Reading the interface between a nanobody and a DUF465 protein

The surface this nanobody covers is made of helices and neighbouring loops, with aromatic and aliphatic side chains lying among charged ones. It belongs to a DUF465 domain-containing protein from Nitrososphaerota, and the sequence shown may be just one domain of that protein. All structures and binding outcomes here are computed predictions, and none is measured.

Target sequence: MADLPKNFPEYLIMYKTLNNKIHELKEKENDMEDKKIIEENQLKIKTYQMEINRIKALFPEKFFDEKF

Starting nanobody: DVQLVESGGGLVQPGGSLRLSCAASGFSISDYLLGWFRQAPGKEREFIGAINRTGRRTWYAYSEKGRFTISRDNSKNTLYLQMNSLRPEDTAVYYCAALFGGGDGNDLTIYWGQGTLVTVSS

The two are predicted to dock like this:
């Protein structure tokens, strides 16, 4: 049985914060008309997703299949 | 009034067993990932283990491998920690936590109990 990382509560806060940031950007994208701003936000989303993936790698397999 | 209250701590001899309870009020634990932590004097808070919403998945710190068992009873709104083969090094204040709840992921709050003291000594 694999362990959780030592500071897993803080990593969970980061995970939820990054997901919330992605959600907010996607909600704003529905109202955006400026193509350059849309492309900039998509880059932010990609960056946040990469950070989310790094966090997930610290946890046991399928840990994040749980809803939080 | 959201509250977690630990109980069941006390003095126990090395090799003994103790069962801690964590009763929640003001919210339903059925929506939460729950955990047990402890803190000995002069040390950082230490993770013990966690249990998912349904109780079907548990995670334990390697240092506690095989000695501690986490369980929950959602109908009683209570989390438990069974501690066996206790050693003096297990002496600490034990805290329960409701780590994250809700369905959509917007709740970033961690609720902590006030703690219950466990002393393992001859």
């Amino acid at each position: 049985m694999a362990d959780l990382p030592k500071n897993f509560p803080e990593y969970l806060i980061m995970y939820k914060t990054l997901n919330n940031k992605i959600h907010e950007l996607k909600e704003k994208e529905n109202d955006m008309e400026d193509k350059k701003i849309i492309e900039e936000n998509q880059l932010k989303i990609k960056t946040y997703q990469m950070e989310i993936n790094r966090i997930k790698a610290l946890f046991p397999e399928k840990f994040f299949d749980e809803k939080f | 009034d959201v509250q977690l209250v630990e109980s069941g701590g006390g003095l126990v001899q090395p090799g003994g067993s103790l069962r801690l309870s964590c009763a929640a009020s003001g919210f339903s634990i059925s929506d939460y990932l729950l955990g047990w932590f402890r803190q000995a004097p002069g040390k950082e808070r230490e993770f013990i283990g966690a249990i998912n919403r349904t109780g079907r998945r548990t995670w334990y710190a390697y240092s506690e491998k095989g000695r501690f068992t986490i369980s929950r009873d959602n109908s009683k709104n209570t989390l438990y920690l069974q501690m066996n083969s206790l050693r003096p090094e297990d002496t600490a204040v034990y805290y329960c936590a409701a780590l994250f709840g809700g369905g959509d992921g917007n709740d970033l709050t961690i609720y902590w109990g006030q703690g219950t003291l466990v002393t393992v000594s001859s």

Numbering runs sequentially along each chain and follows no antibody scheme. In the starting model, binder framework residues Phe37 and Phe47 rest on target Phe8, and binder Arg45 forms a salt bridge with target Glu10. Of the binder's three variable loops, CDR1 meets target Phe68, CDR2 lies mainly along the target's C-terminal stretch, and CDR3 touches target Phe8, Ile13 and Lys16.

Each candidate carries mutations in the binder and is compared with the parent, the best design so far.

1. Is Leu108Thr, in CDR3, predicted to hurt or help binding? Result: Neither, so the parent stays. Both leucine and the smaller, more polar threonine lie against target Lys16. Elsewhere, CDR3 gains contacts while CDR2 loses some, and these changes may offset each other.

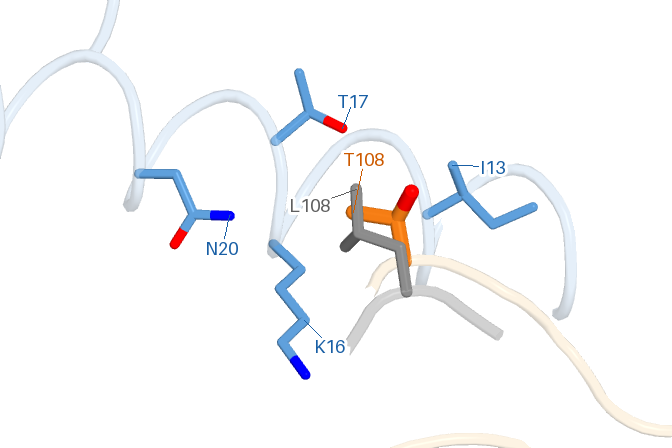
Leu108Thr, with the old side chain gray, the new one orange, and target Ile13, Lys16, Thr17 and Asn20 blue. In every panel, a dashed line is a polar contact in that particular model; the text goes by what most predictions agree on, which may be fewer bonds.

2. Would you call Leu33Trp, in CDR1, a gain or a loss for predicted binding? Result: Seemingly neither; it is a wash and is not kept. Leucine touches target Phe68, and tryptophan also reaches target Phe63 and Glu66. Other contacts rearrange, with binder Phe37 leaving target Phe8, so the larger ring seems to be accommodated without net benefit.

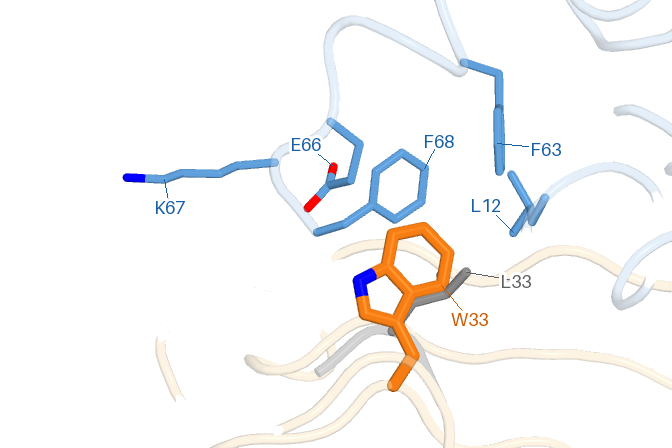
Leu33Trp beside target Phe63, Glu66 and Phe68.

3. Is the Leu99Phe candidate, mutated in CDR3, predicted to bind more tightly than the parent? Result: Yes, far more tightly, and it becomes the parent. Phenylalanine keeps leucine's contacts with target Phe8 and Pro9 and adds Leu12, probably filling this nonpolar patch more fully. The pose also shifts: binder Arg53 gains a backbone hydrogen bond with target Phe68, while binder Asn52 leaves target Glu66.

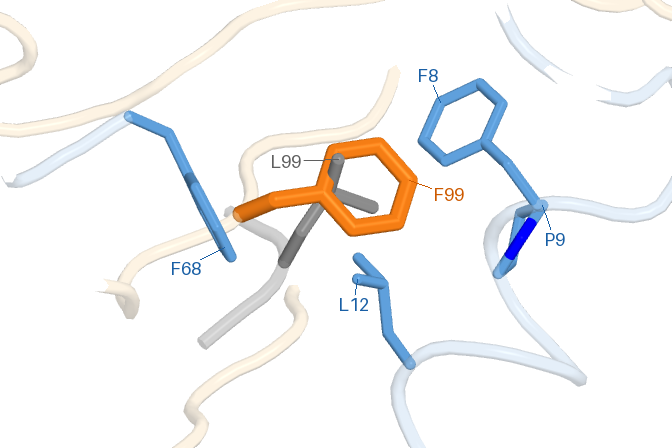
Leu99Phe among target Phe8, Pro9, Leu12 and Phe68.

4. Can you tell whether Leu108Glu improves or worsens predicted binding? Result: It worsens it greatly. In the current parent, binder Leu108 lies against target Leu12, Ile13 and Lys16. The candidate cannot be placed reliably, so its contacts are unknown. Burying a carboxylate beside nonpolar side chains plausibly costs more than the nearby lysine can repay.

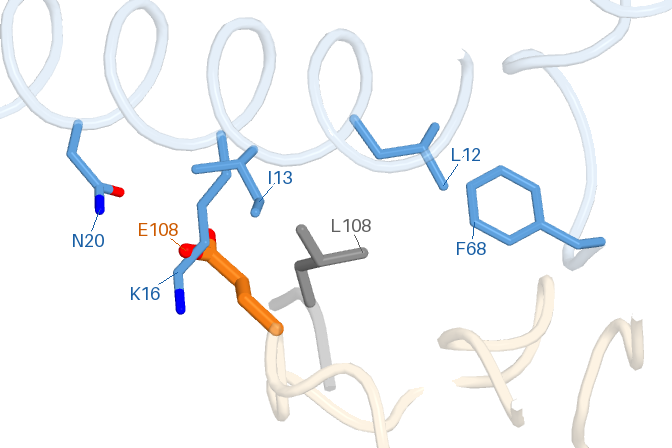
Leu108Glu laid onto the parent's pose, near target Leu12, Ile13 and Lys16.

5. What affinity change is expected for Arg53Asn, in CDR2? Result: A large decrease. Asparagine still touches target Phe68, but the backbone hydrogen bond to that residue disappears. Binder Phe100 and Gly103 also let go of target Lys67 and Glu66, respectively, which suggests that this parent's hold on the target's C-terminal end loosens.

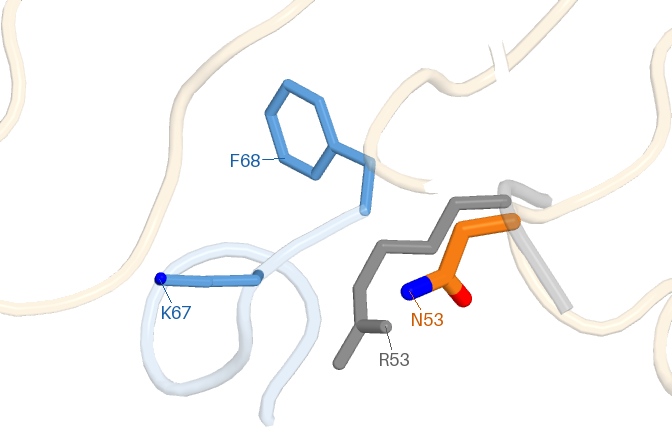
Arg53Asn beside target Lys67 and Phe68.

6. Ile110Leu, in CDR3, would impair predicted recognition of the target: true? Result: True, and severely. Isoleucine rests on target Ile13, whereas the leucine candidate has no dependable modelled pose. Because these side chains are isomers, the position of the branch may matter, though there are no new contacts to confirm it.

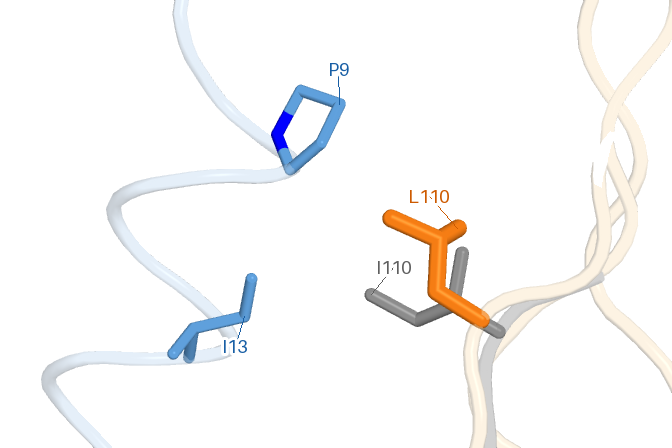
Ile110Leu laid onto the parent's pose, near target Pro9 and Ile13.

7. Is Gly101Leu, in CDR3, predicted to hurt or help binding? Result: It helps, and joins Phe99 in the parent. Glycine offers a backbone hydrogen bond to target Phe68, while leucine nestles against target Tyr15, Phe64 and Phe68. Covering these aromatic rings apparently outweighs the loss of backbone hydrogen bonds here and at binder Gly103.

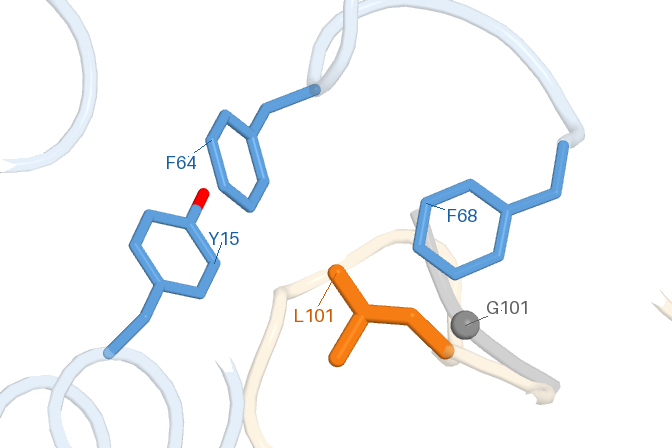
Gly101Leu among target Tyr15, Phe64 and Phe68.

8. In your view, is Phe100Glu, in CDR3, a gain or a loss for predicted binding? Result: Seemingly a large loss. Phenylalanine only grazes target Phe68, and the glutamate candidate yields no trustworthy pose, so direct contacts do not explain the drop. The ring may support the loop's shape, or the added charge may be unwelcome.

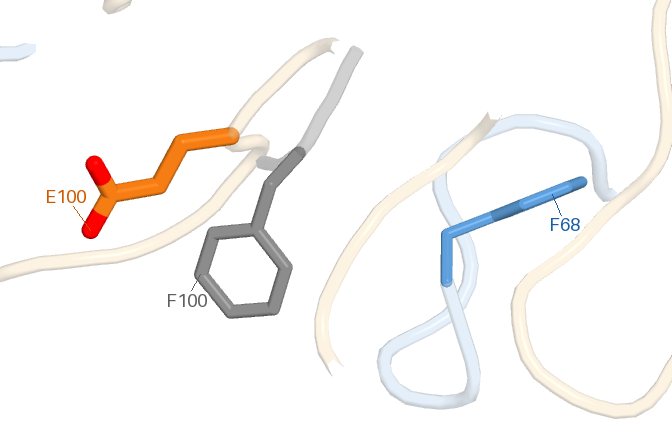
Phe100Glu near target Phe68.

9. Is the Phe99Val candidate expected to bind more tightly than the parent? Result: No, less tightly. Phenylalanine now spans target Phe8, Pro9, Leu12 and Phe68, of which valine reaches only Phe68. Valine is nonpolar too, but seems too short to bridge the helix and the C-terminal end.

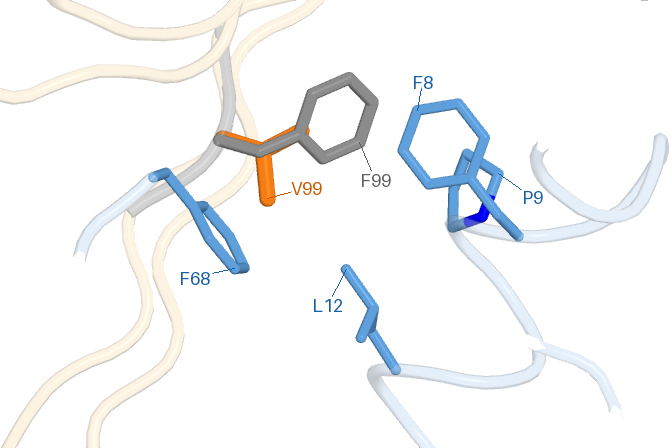
Phe99Val with target Phe8, Pro9, Leu12 and Phe68.

10. Does Leu108Phe improve or worsen modelled binding? Result: It worsens it sharply. Both side chains meet target Leu12, Ile13 and Lys16, although binder Asn106 loses touch with target Asn19. That small difference hardly explains the outcome. Perhaps the rigid ring fits this helical surface less comfortably than leucine does.

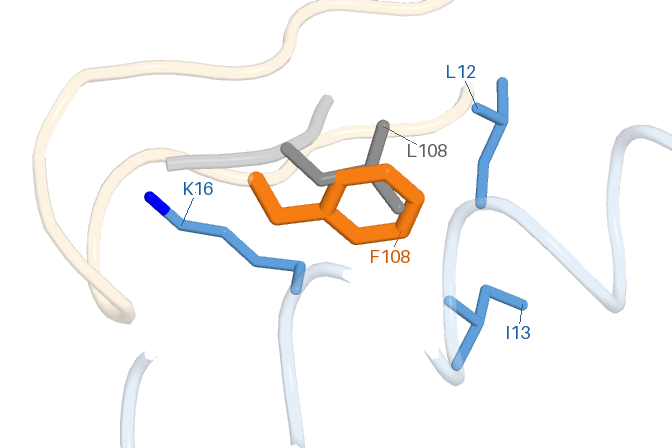
Leu108Phe against target Leu12, Ile13 and Lys16.

11. What is the expected affinity change for Leu101Glu? Result: A large decrease. Glutamate forms a salt bridge with target Lys16 and touches Lys67 and Phe68, but gives up leucine's contacts with target Tyr15 and Phe64. A charge pair must compete with water, and here it appears a poor exchange for nonpolar packing.

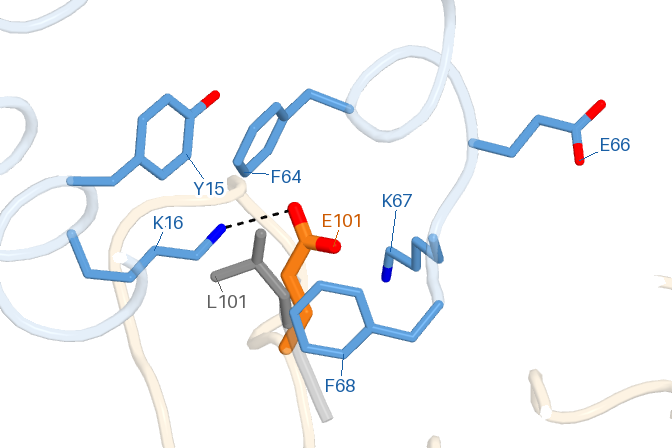
Leu101Glu with target Tyr15, Lys16, Phe64, Lys67 and Phe68.

12. Leu33Val would impair predicted recognition of the target: true? Result: True, recognition would be impaired. Leucine reaches target Phe8, Phe63 and Phe68, while valine retains only Phe68, probably because it is shorter. Binder Arg53 also trades its backbone hydrogen bond with target Phe68 for a bond to the backbone of target Lys67.

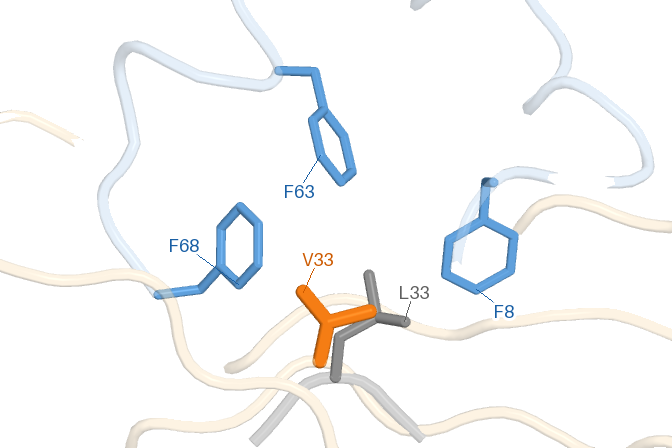
Leu33Val among target Phe8, Phe63 and Phe68.

13. Does Phe99Ile hurt or help computed binding? Result: It hurts. Isoleucine holds on to target Phe8 and Phe68 but misses Pro9 and Leu12. Together with the leucine and valine results, this suggests that the site rewards the breadth of a ring as well as nonpolar character.

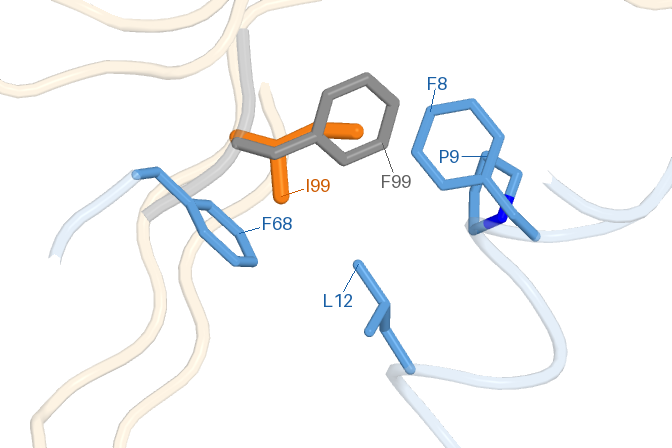
Phe99Ile with target Phe8, Pro9, Leu12 and Phe68.

14. Would you judge Leu33Ile a gain or a loss for predicted binding? Result: Seemingly a loss. Isoleucine keeps target Phe63 but loses Phe8 and Phe68, and binder Arg53 comes away from target Lys67 and Phe68. Like valine, and unlike leucine or tryptophan, isoleucine branches right beside the backbone, which may suit this position poorly.

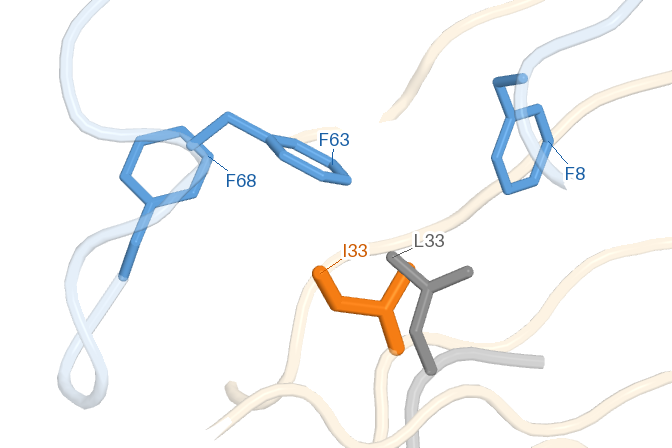
Leu33Ile among target Phe8, Phe63 and Phe68.

15. Is a candidate with both Gly103Ser and Asn106Arg, in CDR3, predicted to bind more tightly than the parent? Result: Yes, more tightly, and both mutations carry forward. Position 103 has no stable contact before or after. At 106, asparagine touches only target Asn19, whereas the longer arginine lies along Asn19, Asn20 and His23, and its backbone hydrogen-bonds to Asn20. The backbone of binder Gly105 also bonds to target Asn19. Arginine plausibly suits this polar stretch, but neither mutation is tested alone, so the credit belongs to the pair.

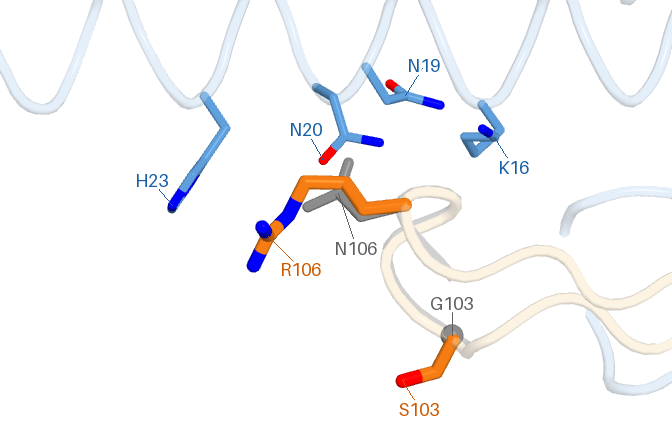
Asn106Arg and Gly103Ser with target Lys16, Asn19, Asn20 and His23.

16. On this parent, does Arg53Asn improve or worsen predicted binding? Result: Neither; it looks neutral, and arginine stays. Asparagine loses target Lys67 but keeps both the packing and the backbone hydrogen bond with target Phe68. The same mutation breaks that bond in candidate 5, so its cost may depend on whether the rest of the interface holds the backbone in place.

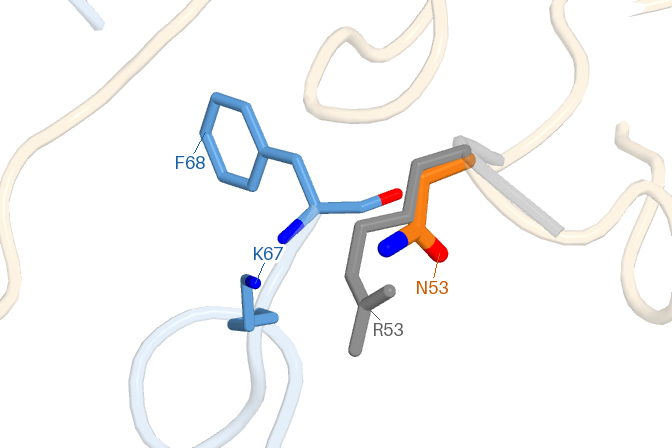
Arg53Asn with target Lys67 and Phe68.

17. What affinity change is expected for Phe99Gln together with Asp104Thr, both in CDR3? Result: A large decrease. Glutamine still touches target Pro9 and Leu12 and hydrogen-bonds to the Pro9 backbone, but loses Phe8 and Phe68. At 104, aspartate brushes target Asn19, while threonine has no lasting contact. Binder Arg53 and Gly105 also lose hydrogen bonds. Removing the ring is a plausible cause, though the two effects cannot be separated.

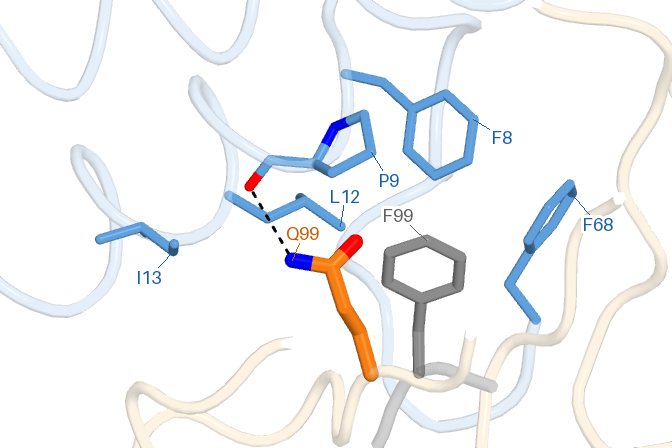
Phe99Gln with target Phe8, Pro9, Leu12, Ile13 and Phe68.

The best design overall is candidate 15, which carries Leu99Phe, Gly101Leu, Gly103Ser and Asn106Arg. Its predicted binding is far better than that of the starting nanobody, and its interface is modelled with confidence.

Final nanobody: DVQLVESGGGLVQPGGSLRLSCAASGFSISDYLLGWFRQAPGKEREFIGAINRTGRRTWYAYSEKGRFTISRDNSKNTLYLQMNSLRPEDTAVYYCAAFFLGSDGRDLTIYWGQGTLVTVSS

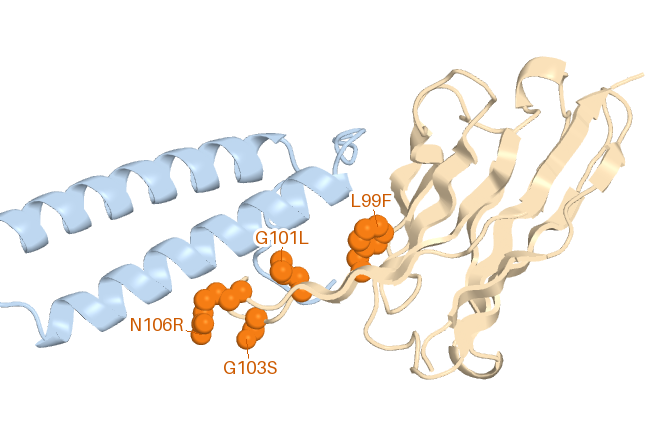
The whole final complex, with the target pale blue, the binder pale orange, and side chains that differ from the start as orange spheres.

The predictions favor a binder that covers the target's nonpolar surface with side chains of well-matched shape. At the centre, binder Phe99 spans target Phe8, Pro9, Leu12 and Phe68. Leucine suits binder position 101, against target Tyr15, Phe64 and Phe68, and position 33, against target Phe8, Phe63 and Phe68. Binder Leu108 and Ile110 cover the helix around target Ile13, and binder Phe100 appears worth keeping despite its scant contact.

Around this core, the favored design pairs Ser103 with Arg106, the latter lying along target Asn19, Asn20 and His23. It keeps the backbone hydrogen bond from binder position 53 to target Phe68, which arginine or asparagine can supply in the final setting. Binder Phe37, Arg45, Phe47, Trp59 and Trp112 also touch the target, though no candidate tests them.

The predictions argue against glutamate at binder positions 100, 101 and 108, smaller aliphatic residues at 99, and valine or isoleucine at 33. They also disfavor phenylalanine at 108 and leucine at 110, so on this surface one nonpolar residue cannot be assumed to stand in for another.